The starting design is a 71-residue helical minibinder against a Mycoplasma protein, the NIF system FeS cluster assembly NifU N-terminal domain-containing protein. Every structure and ranking here is a computational prediction, and none comes from an assay.

Target: MPRREIFRLFRSNKYLGKGGESSNGVDLIESNGCNDWCNISFSNTGKIENLKFDHRGCLISRASINALLEAISNKTISEAKAILLNYKSMIMGDSYEFLSEELLLFKKIAKYSSRRSCLLVGCNFLIKRLDES

Starting design: SKKKKKKKLRKLKKKLSRAYAKRARDYRRRIAAAENSGASSSEVQALKAQFQQYRMRYHDMAHLIEMELLD

In silico complex, binder last:
């Protein structure tokens, strides 16, 4: 069951954007891991809108990005930060509050500590970007 | 049985990991050699792209095995 939903998220083109400048993406490249890379853009009109991403990486990191963008779409910056921090806490094995069913899919994968970077590439990008807002 | 299936999957993952390590070392050696011999930027980037594509396929396969092991 979780595998089928993760594949659906992986294959989703809902937020896929045109590749921007690849040098402008926030790197999360690790020599031992998937060497995932992403760039995520949005506008803020009081709510997060027009989410788009470009990504080169593994199926898990892409599925995670799609789930995160779905969760923060049409949220305020403050609401989105809360969601992202709770997701990051879940991945790190710390306590967390309510998360969407799509984000909860990734909890079991986080048991493989080597996969936490894949699970966090989009999350860390967004936290940094929202802190700069 | 599930135990027998999971044991086979862990063995497969180890085999894939060892094959990946060997090929990754080969790609890194070839890229370094091309850079040292003055190969064009496009030739070096083609090798890096091939390595990146292979790396992603390996990790996707590893993810599939890991998800099966979590069931």
């Amino acid at each position: 069951m979780p595998r089928r939903e993760i594949f659906r998220l992986f294959r989703s083109n809902k937020y896929l954007g045109k590749g921007g400048e690849s040098s402008n993406g926030v790197d999360l490249i690790e020599s031992n891991g998937c060497n995932d890379w992403c760039n995520i853009s949005f506008s803020n009109t009081g709510k997060i809108e027009n989410l788009k991403f470009d990504h080169r990486g593994c199926l898990i990191s892409r599925a995670s990005i799609n789930a995160l963008l779905e969760a923060i779409s049409n949220k305020t910056i403050s609401e989105a930060k809360a969601i992202l921090l709770n997701y990051k806490s879940m991945i790190m094995g710390d306590s967390y509050e309510f998360l969407s069913e799509e984000l909860l899919l990734f909890k079991k994968i986080a048991k493989y500590s080597s996969r936490r970077s894949c699970l966090l590439v989009g999350c860390n990008f967004l936290i940094k970007r929202l802190d700069e807002s | 049985s599930k135990k027998k299936k999971k044991k086979k999957l862990r063995k497969l993952k180890k085999k894939l990991s060892r094959a990946y390590a060997k090929r990754a070392r080969d790609y890194r050696r070839r890229i370094a050699a091309a850079e040292n011999s003055g190969a064009s930027s496009s030739e070096v980037q083609a090798l890096k792209a091939q390595f990146q594509q292979y790396r992603m396929r390996y990790h996707d396969m590893a993810h599939l095995i890991e998800m099966e092991l979590l069931d």

The binder lays its second helix across the target. Binder Q52, R55, M56 and H59 meet target loops at G33 to N35 and G57. Further along, binder D60, H63, L64 and M67 cover a largely nonpolar surface that includes target I6, F7, L59 and I60. Binder E66 and E68 form salt bridges with target R115 and R3, respectively, and binder L70 rests against target K108, I109 and Y112.

Each round is compared with the reference, the best design up to that point.

## Round 1: position 68

What does E68->R do to the starting design?

Result: It ranks higher and becomes the reference. The salt bridge to target R3 gives way to an arginine lying against that like-charged residue, which hardly explains a gain. New contacts elsewhere may matter more: binder R28 and R55 hydrogen-bond to the backbone of target I29 and S31, respectively.

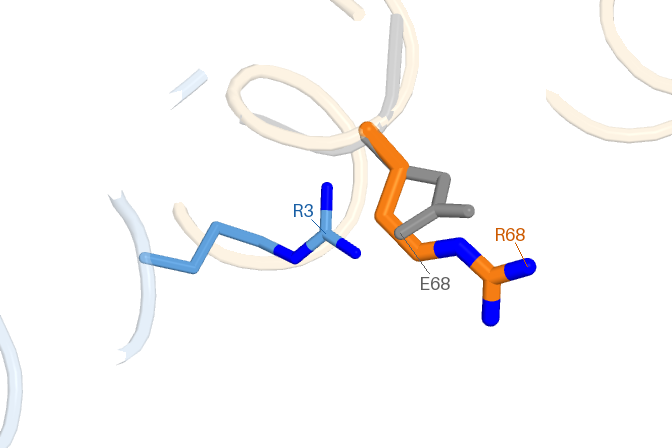
E68->R beside target R3, with the old side chain gray, the new one orange and target residues blue. These views use one predicted model apiece and draw its polar contacts as dashes; the discussion ignores those that don't recur across predictions.

## Round 2: position 70

How does the binder respond to L70->N?

Result: It ranks far lower, and no dependable binding mode is predicted. Leucine sits among target M1, K108, I109 and Y112. Polar asparagine is probably a poor substitute on that hydrophobic surface.

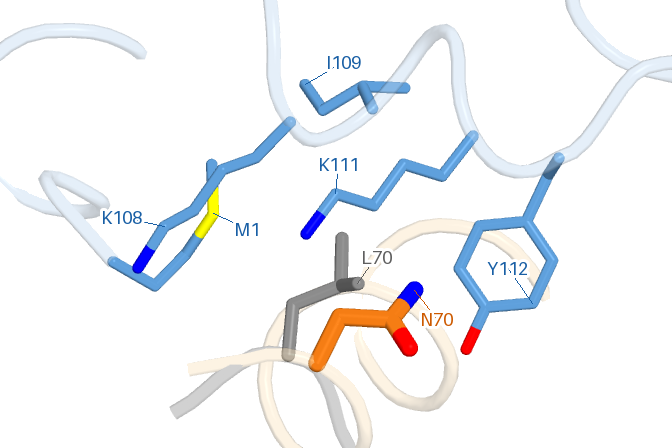
L70->N, overlaid on the earlier pose, with target M1, K108, I109 and Y112.

## Round 3: positions 55, 69 and 70

What follows from R55->M + L69->F + L70->V?

Result: The variant ranks far lower and cannot be placed reliably. Methionine cannot make arginine's side-chain hydrogen bonds to target S31 and G33, valine has less reach than L70, and phenylalanine enlarges a residue that only grazes target Y112. Their effects cannot be separated.

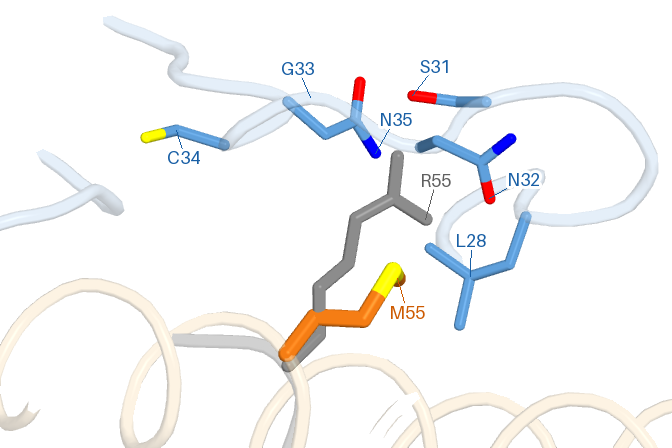
R55->M, overlaid on the earlier pose, near target L28 and S31 to N35.

## Round 4: positions 51, 69 and 70

Where does F51->Y + L69->W + L70->S land?

Result: Far lower, with an uncertain pose. Tyrosine adds a hydroxyl where binder F51 meets target L28, tryptophan adds bulk at the interface's edge, and serine removes most of L70's nonpolar surface. Round 2 makes the serine a suspect, though it is not tested alone.

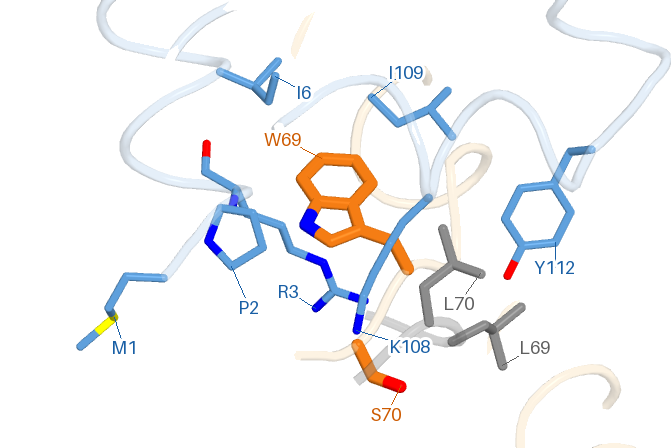
L70->S and L69->W near target M1, K108, I109 and Y112.

## Round 5: position 71

What happens with D71->L at the binder's last residue?

Result: The design ranks far lower, and its placement becomes unreliable. In the reference, D71 forms a salt bridge with target R3. Leucine cannot, which may be especially costly with positive binder R68 also beside that arginine.

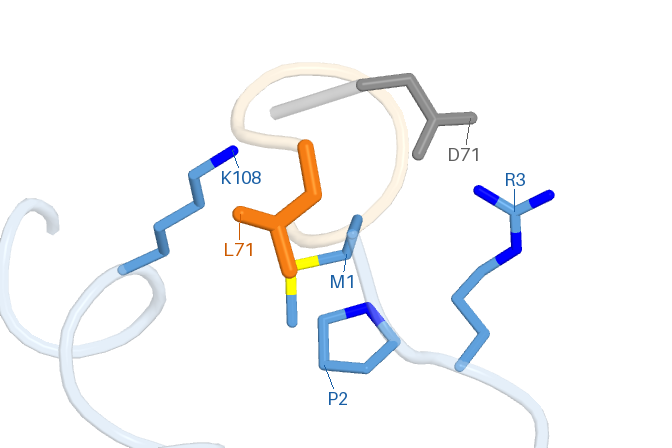
D71->L, overlaid on the earlier pose, with target M1, P2, R3 and K108.

## Round 6: position 60

How much does D60->N matter?

Result: It ranks far higher and is carried forward. Both side chains lie against target C58 and L59 and hydrogen-bond to the L59 backbone, so these contacts do not explain the difference. Plausibly, a neutral amide keeps the bond while costing less to shield from water than a charged carboxylate. Binder M56 also gains contact with target C58.

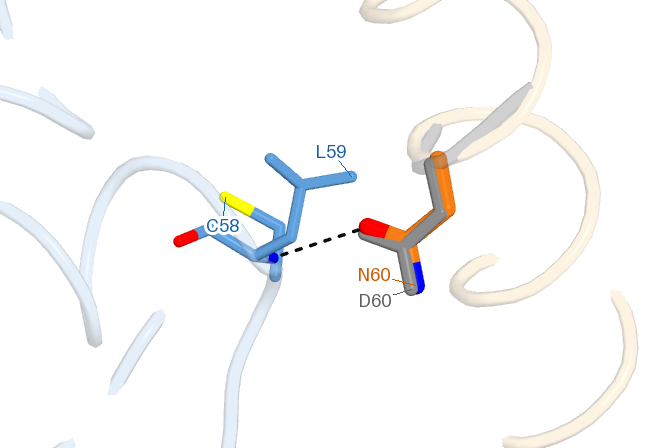
D60->N against target C58 and L59.

## Round 7: positions 55, 56 and 63

How does R55->W + M56->F + H63->V compare?

Result: This combination ranks lower. Tryptophan spreads over the target loops and bonds to the G33 backbone, replacing arginine's bonds to target L28 and I29. Phenylalanine and valine both lose the contact their predecessors have with target C58, and binder R28 and H59 lose hydrogen bonds. Any of these changes could contribute.

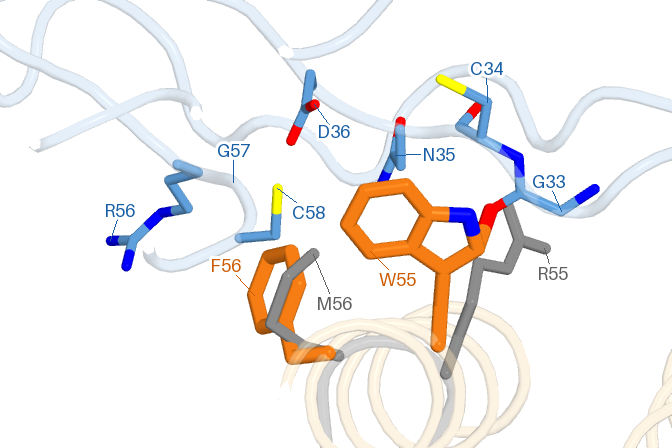
R55->W and M56->F beside target G33 to D36 and R56 to C58.

## Round 8: positions 55, 56 and 60

What comes of R55->T + M56->S + N60->I?

Result: It ranks far lower, leaving no trustworthy pose. Threonine is much shorter than arginine, serine offers little to cover target G57 and C58, and isoleucine has no side-chain group to bond with the target L59 backbone. The loss may be shared among them.

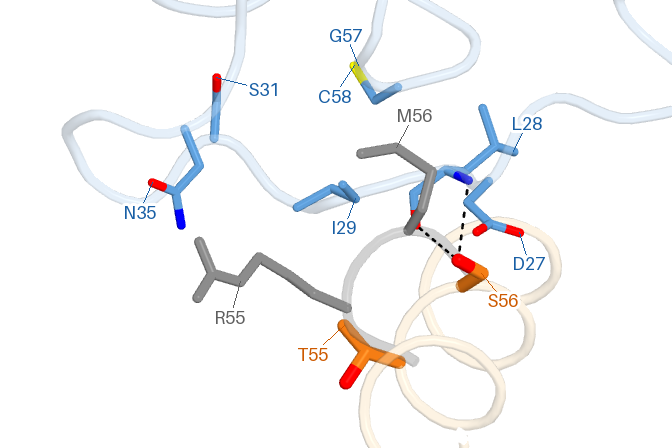
M56->S and R55->T near target L28, I29, S31, G57 and C58.

## Round 9: position 52

What is the effect of Q52->W?

Result: The ranking is about level, and the reference stays. Glutamine only brushes target C34, whereas tryptophan lies against target R56 and G57. There seems to be room for the ring, but the added contact brings no clear benefit here.

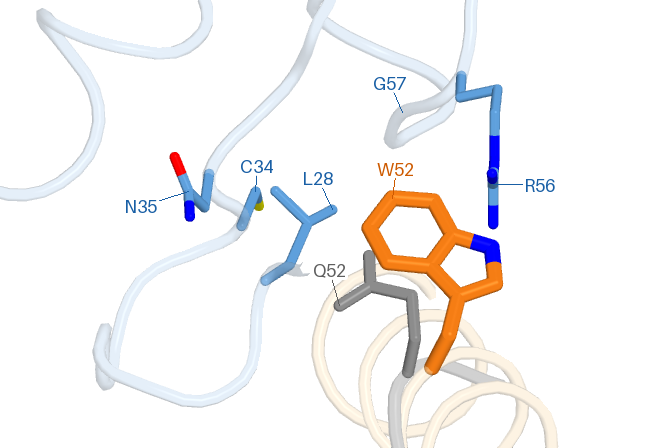
Q52->W with target C34, R56 and G57.

## Round 10: position 55

How does R55->Q fare?

Result: It ranks lower. Glutamine hydrogen-bonds to target N35 in place of arginine's bonds to the backbone of target L28 and I29. Binder R28 also loses its bonds to target I29, S31 and N32, so this stretch is probably held less well.

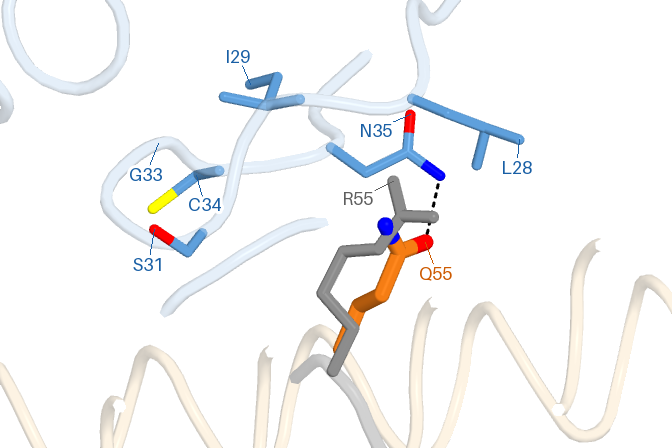
R55->Q with target L28, I29 and N35.

## Round 11: positions 52, 55 and 56

What does Q52->W + R55->N + M56->I produce?

Result: A design that ranks higher, and all three replacements enter the reference. Tryptophan now touches target L28 as well as R56 and G57. Asparagine bonds to the backbone of target G33 and C34 instead of L28 and I29, while isoleucine keeps methionine's contact with target G57 and C58. Since Q52->W alone is neutral, the gain seems to need one or both of its companions.

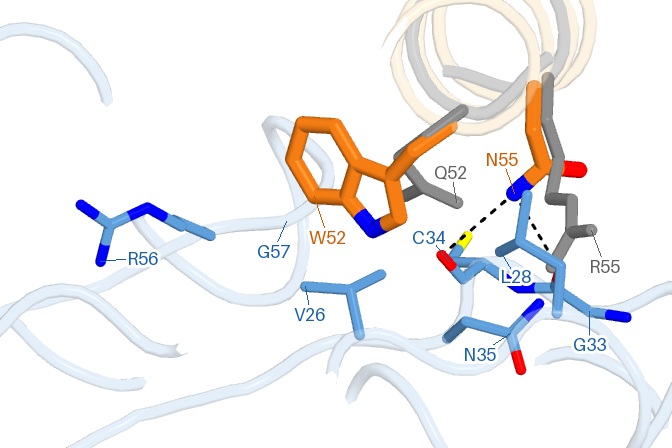
R55->N and Q52->W among target L28, G33, C34, R56 and G57.

## Round 12: positions 28, 70 and 71

Where does R28->K + L70->F + D71->F leave the design?

Result: It ranks lower. In the binder's first helix, lysine loses arginine's faint contact with target S31 and N32. F70 keeps only Y112 of leucine's target partners. F71 finds nonpolar contact with target P2, R3, I6 and K108, but gives up the R3 salt bridge and a bond to the target M1 backbone. The added rings apparently do not repay these losses.

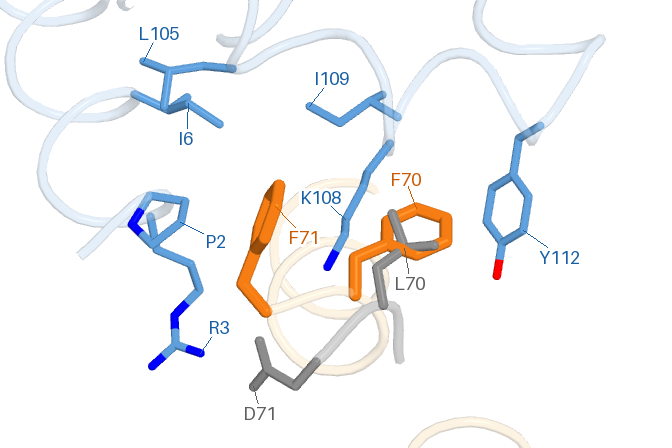
D71->F and L70->F near target P2, R3, I6, K108 and Y112.

## Round 13: position 70

What does L70->Y do alone?

Result: The ranking ends up far lower. Like phenylalanine, tyrosine touches target Y112 but loses M1, K108 and I109. Binder M67 also slips from target F7 and I109. This suggests the site needs leucine's shape as well as its hydrophobicity.

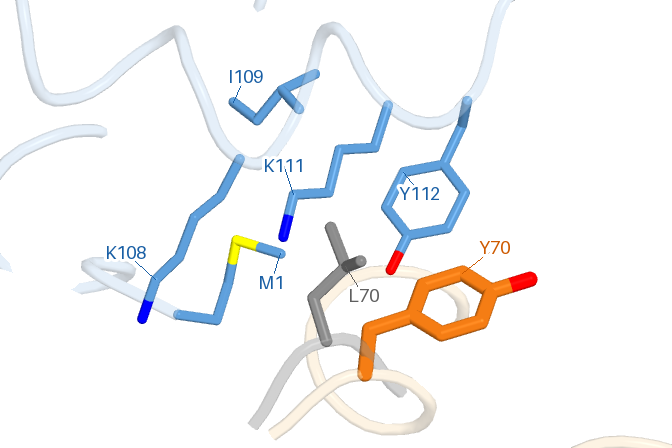
L70->Y with target M1, K108, I109 and Y112.

## Round 14: position 55

What changes with N55->W?

Result: It ranks far lower. The ring rests on target C34 and G57, but asparagine's bonds to the G33 and C34 backbone vanish, as do those from binder H59 to target N32 and G33. The bulk probably disrupts the hydrogen bonding along this loop.

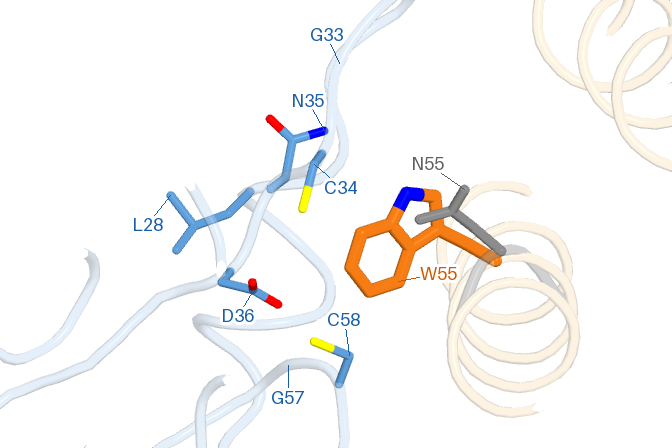
N55->W beside target G33, C34 and G57.

## Round 15: position 69

Does L69->M move the ranking?

Result: It stays about the same, and leucine is kept. Either side chain only skims target Y112, so a similar nonpolar residue likely changes little.

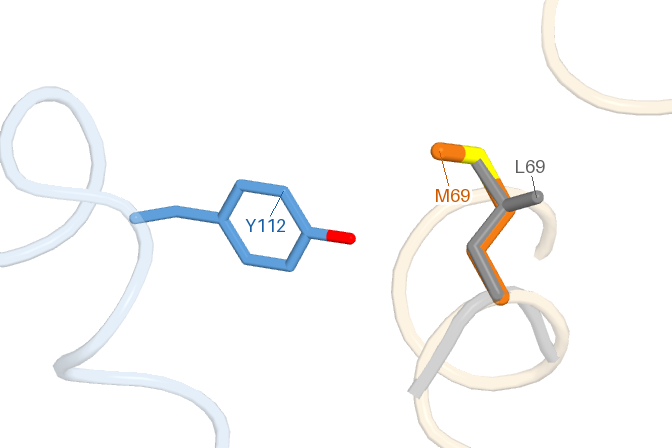
L69->M beside target Y112.

## Round 16: position 66

How does the design take E66->R?

Result: It ranks far lower. Glutamate lies against target Y112 and pairs with target R115, while arginine makes only glancing contact with Y112 and S114. Binder N55 and H59 lose backbone bonds to the target too. Unlike the reversal in round 1, this one appears to break a charge pair the interface relies on.

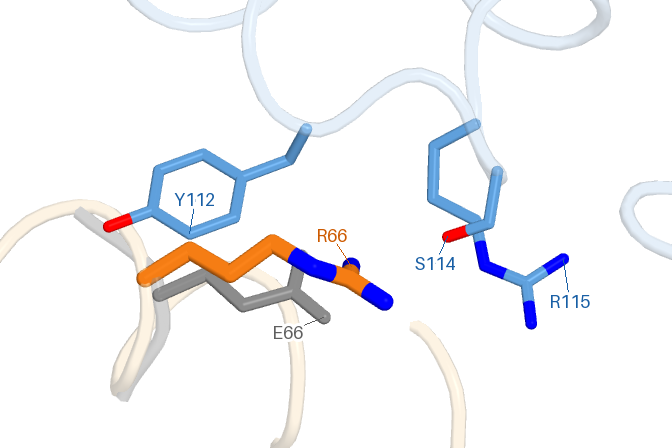
E66->R with target Y112, S114 and R115.

## Round 17: position 64

What does L64->Y bring?

Result: The two designs rank about evenly, so the reference is unchanged. Tyrosine meets target F7 just as leucine does, suggesting that either can supply the nonpolar contact.

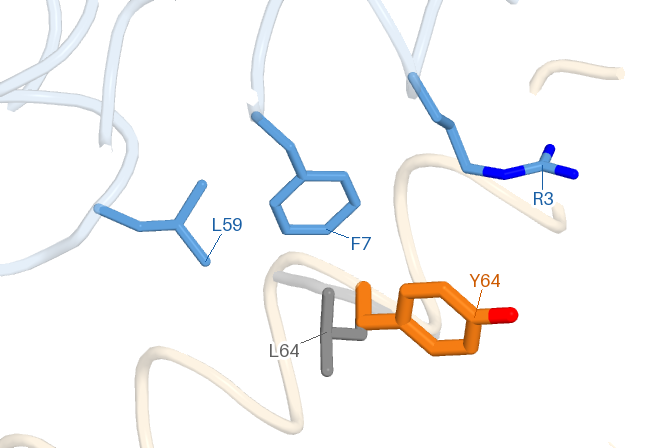
L64->Y near target R3, F7 and L59.

## Round 18: position 62

What is the outcome of A62->Y?

Result: The variant ranks far lower. Alanine is only just in reach of target R115, and tyrosine presses against it. The salt bridge from binder E66 to R115 disappears, and binder M67 loses target I6 and I109. The ring may crowd out better interactions.

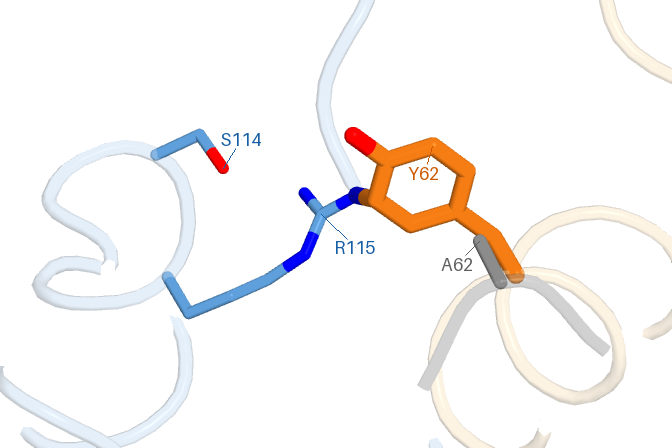
A62->Y beside target S114 and R115.

## Round 19: positions 63, 68 and 69

How does H63->E + R68->D + L69->I turn out?

Result: Far lower, with no convincing placement on the target. Glutamate puts a charge where histidine nestles among target C58, I60 and R115, and aspartate removes arginine's contact with target R3. Isoleucine alters a peripheral residue. Burying the glutamate could be costly, but no replacement is isolated.

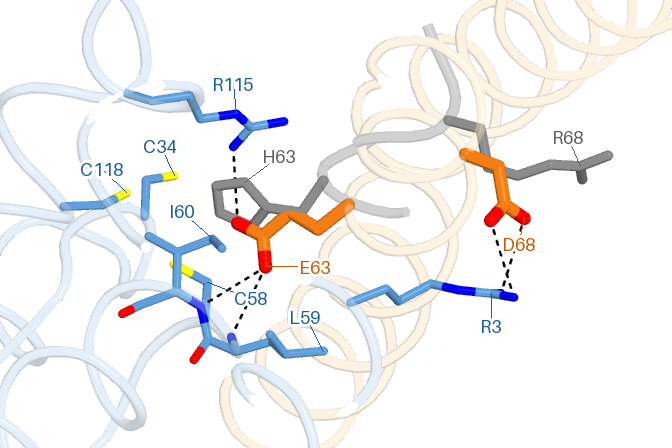
H63->E and R68->D near target R3, C58, I60 and R115.

## What this target wants

The best design is that of round 11, carrying Q52->W + R55->N + M56->I + D60->N + E68->R. It ranks far higher than the start, and its interface is predicted with confidence.

Final design: SKKKKKKKLRKLKKKLSRAYAKRARDYRRRIAAAENSGASSSEVQALKAQFWQYNIRYHNMAHLIEMRLLD

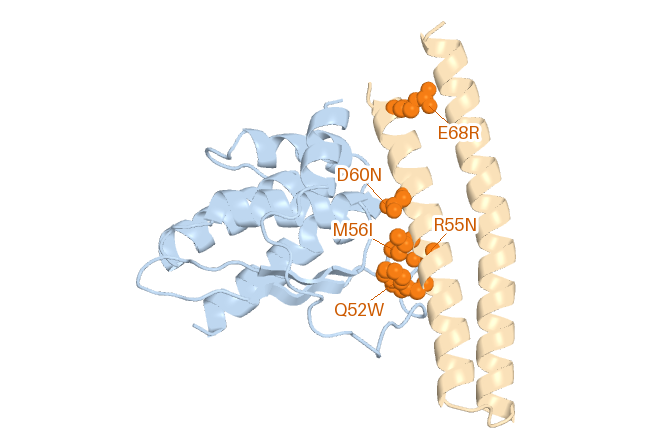
The final complex, with the target pale blue, the binder pale orange and changed side chains as orange spheres.

Along the target's loops, the predictions favor compact polar side chains that bond to backbone: binder N55 to target G33 and C34, binder H59 to target N32 and G33, and binder N60 to target L59. The neutral amide at 60 gives the largest gain from a single replacement. Binder W52 and I56 add nonpolar cover around target G57, though they and N55 are supported only as a set.

Further along the helix, the predictions favor leucine at binder position 70, fitted among target M1, K108, I109 and Y112. Binder H63 and M67 contribute broad packing, but neither is varied alone. Acidic side chains are favored at 66 and 71, opposite target R115 and R3. Arginine outranks glutamate at 68, so a salt bridge is not automatically the better choice. Position 64 tolerates tyrosine, and 69 tolerates methionine.

The predictions argue against polar or aromatic residues at 70, tryptophan or glutamine at 55, a large ring at 62, and giving up the negative charge at 66 or 71.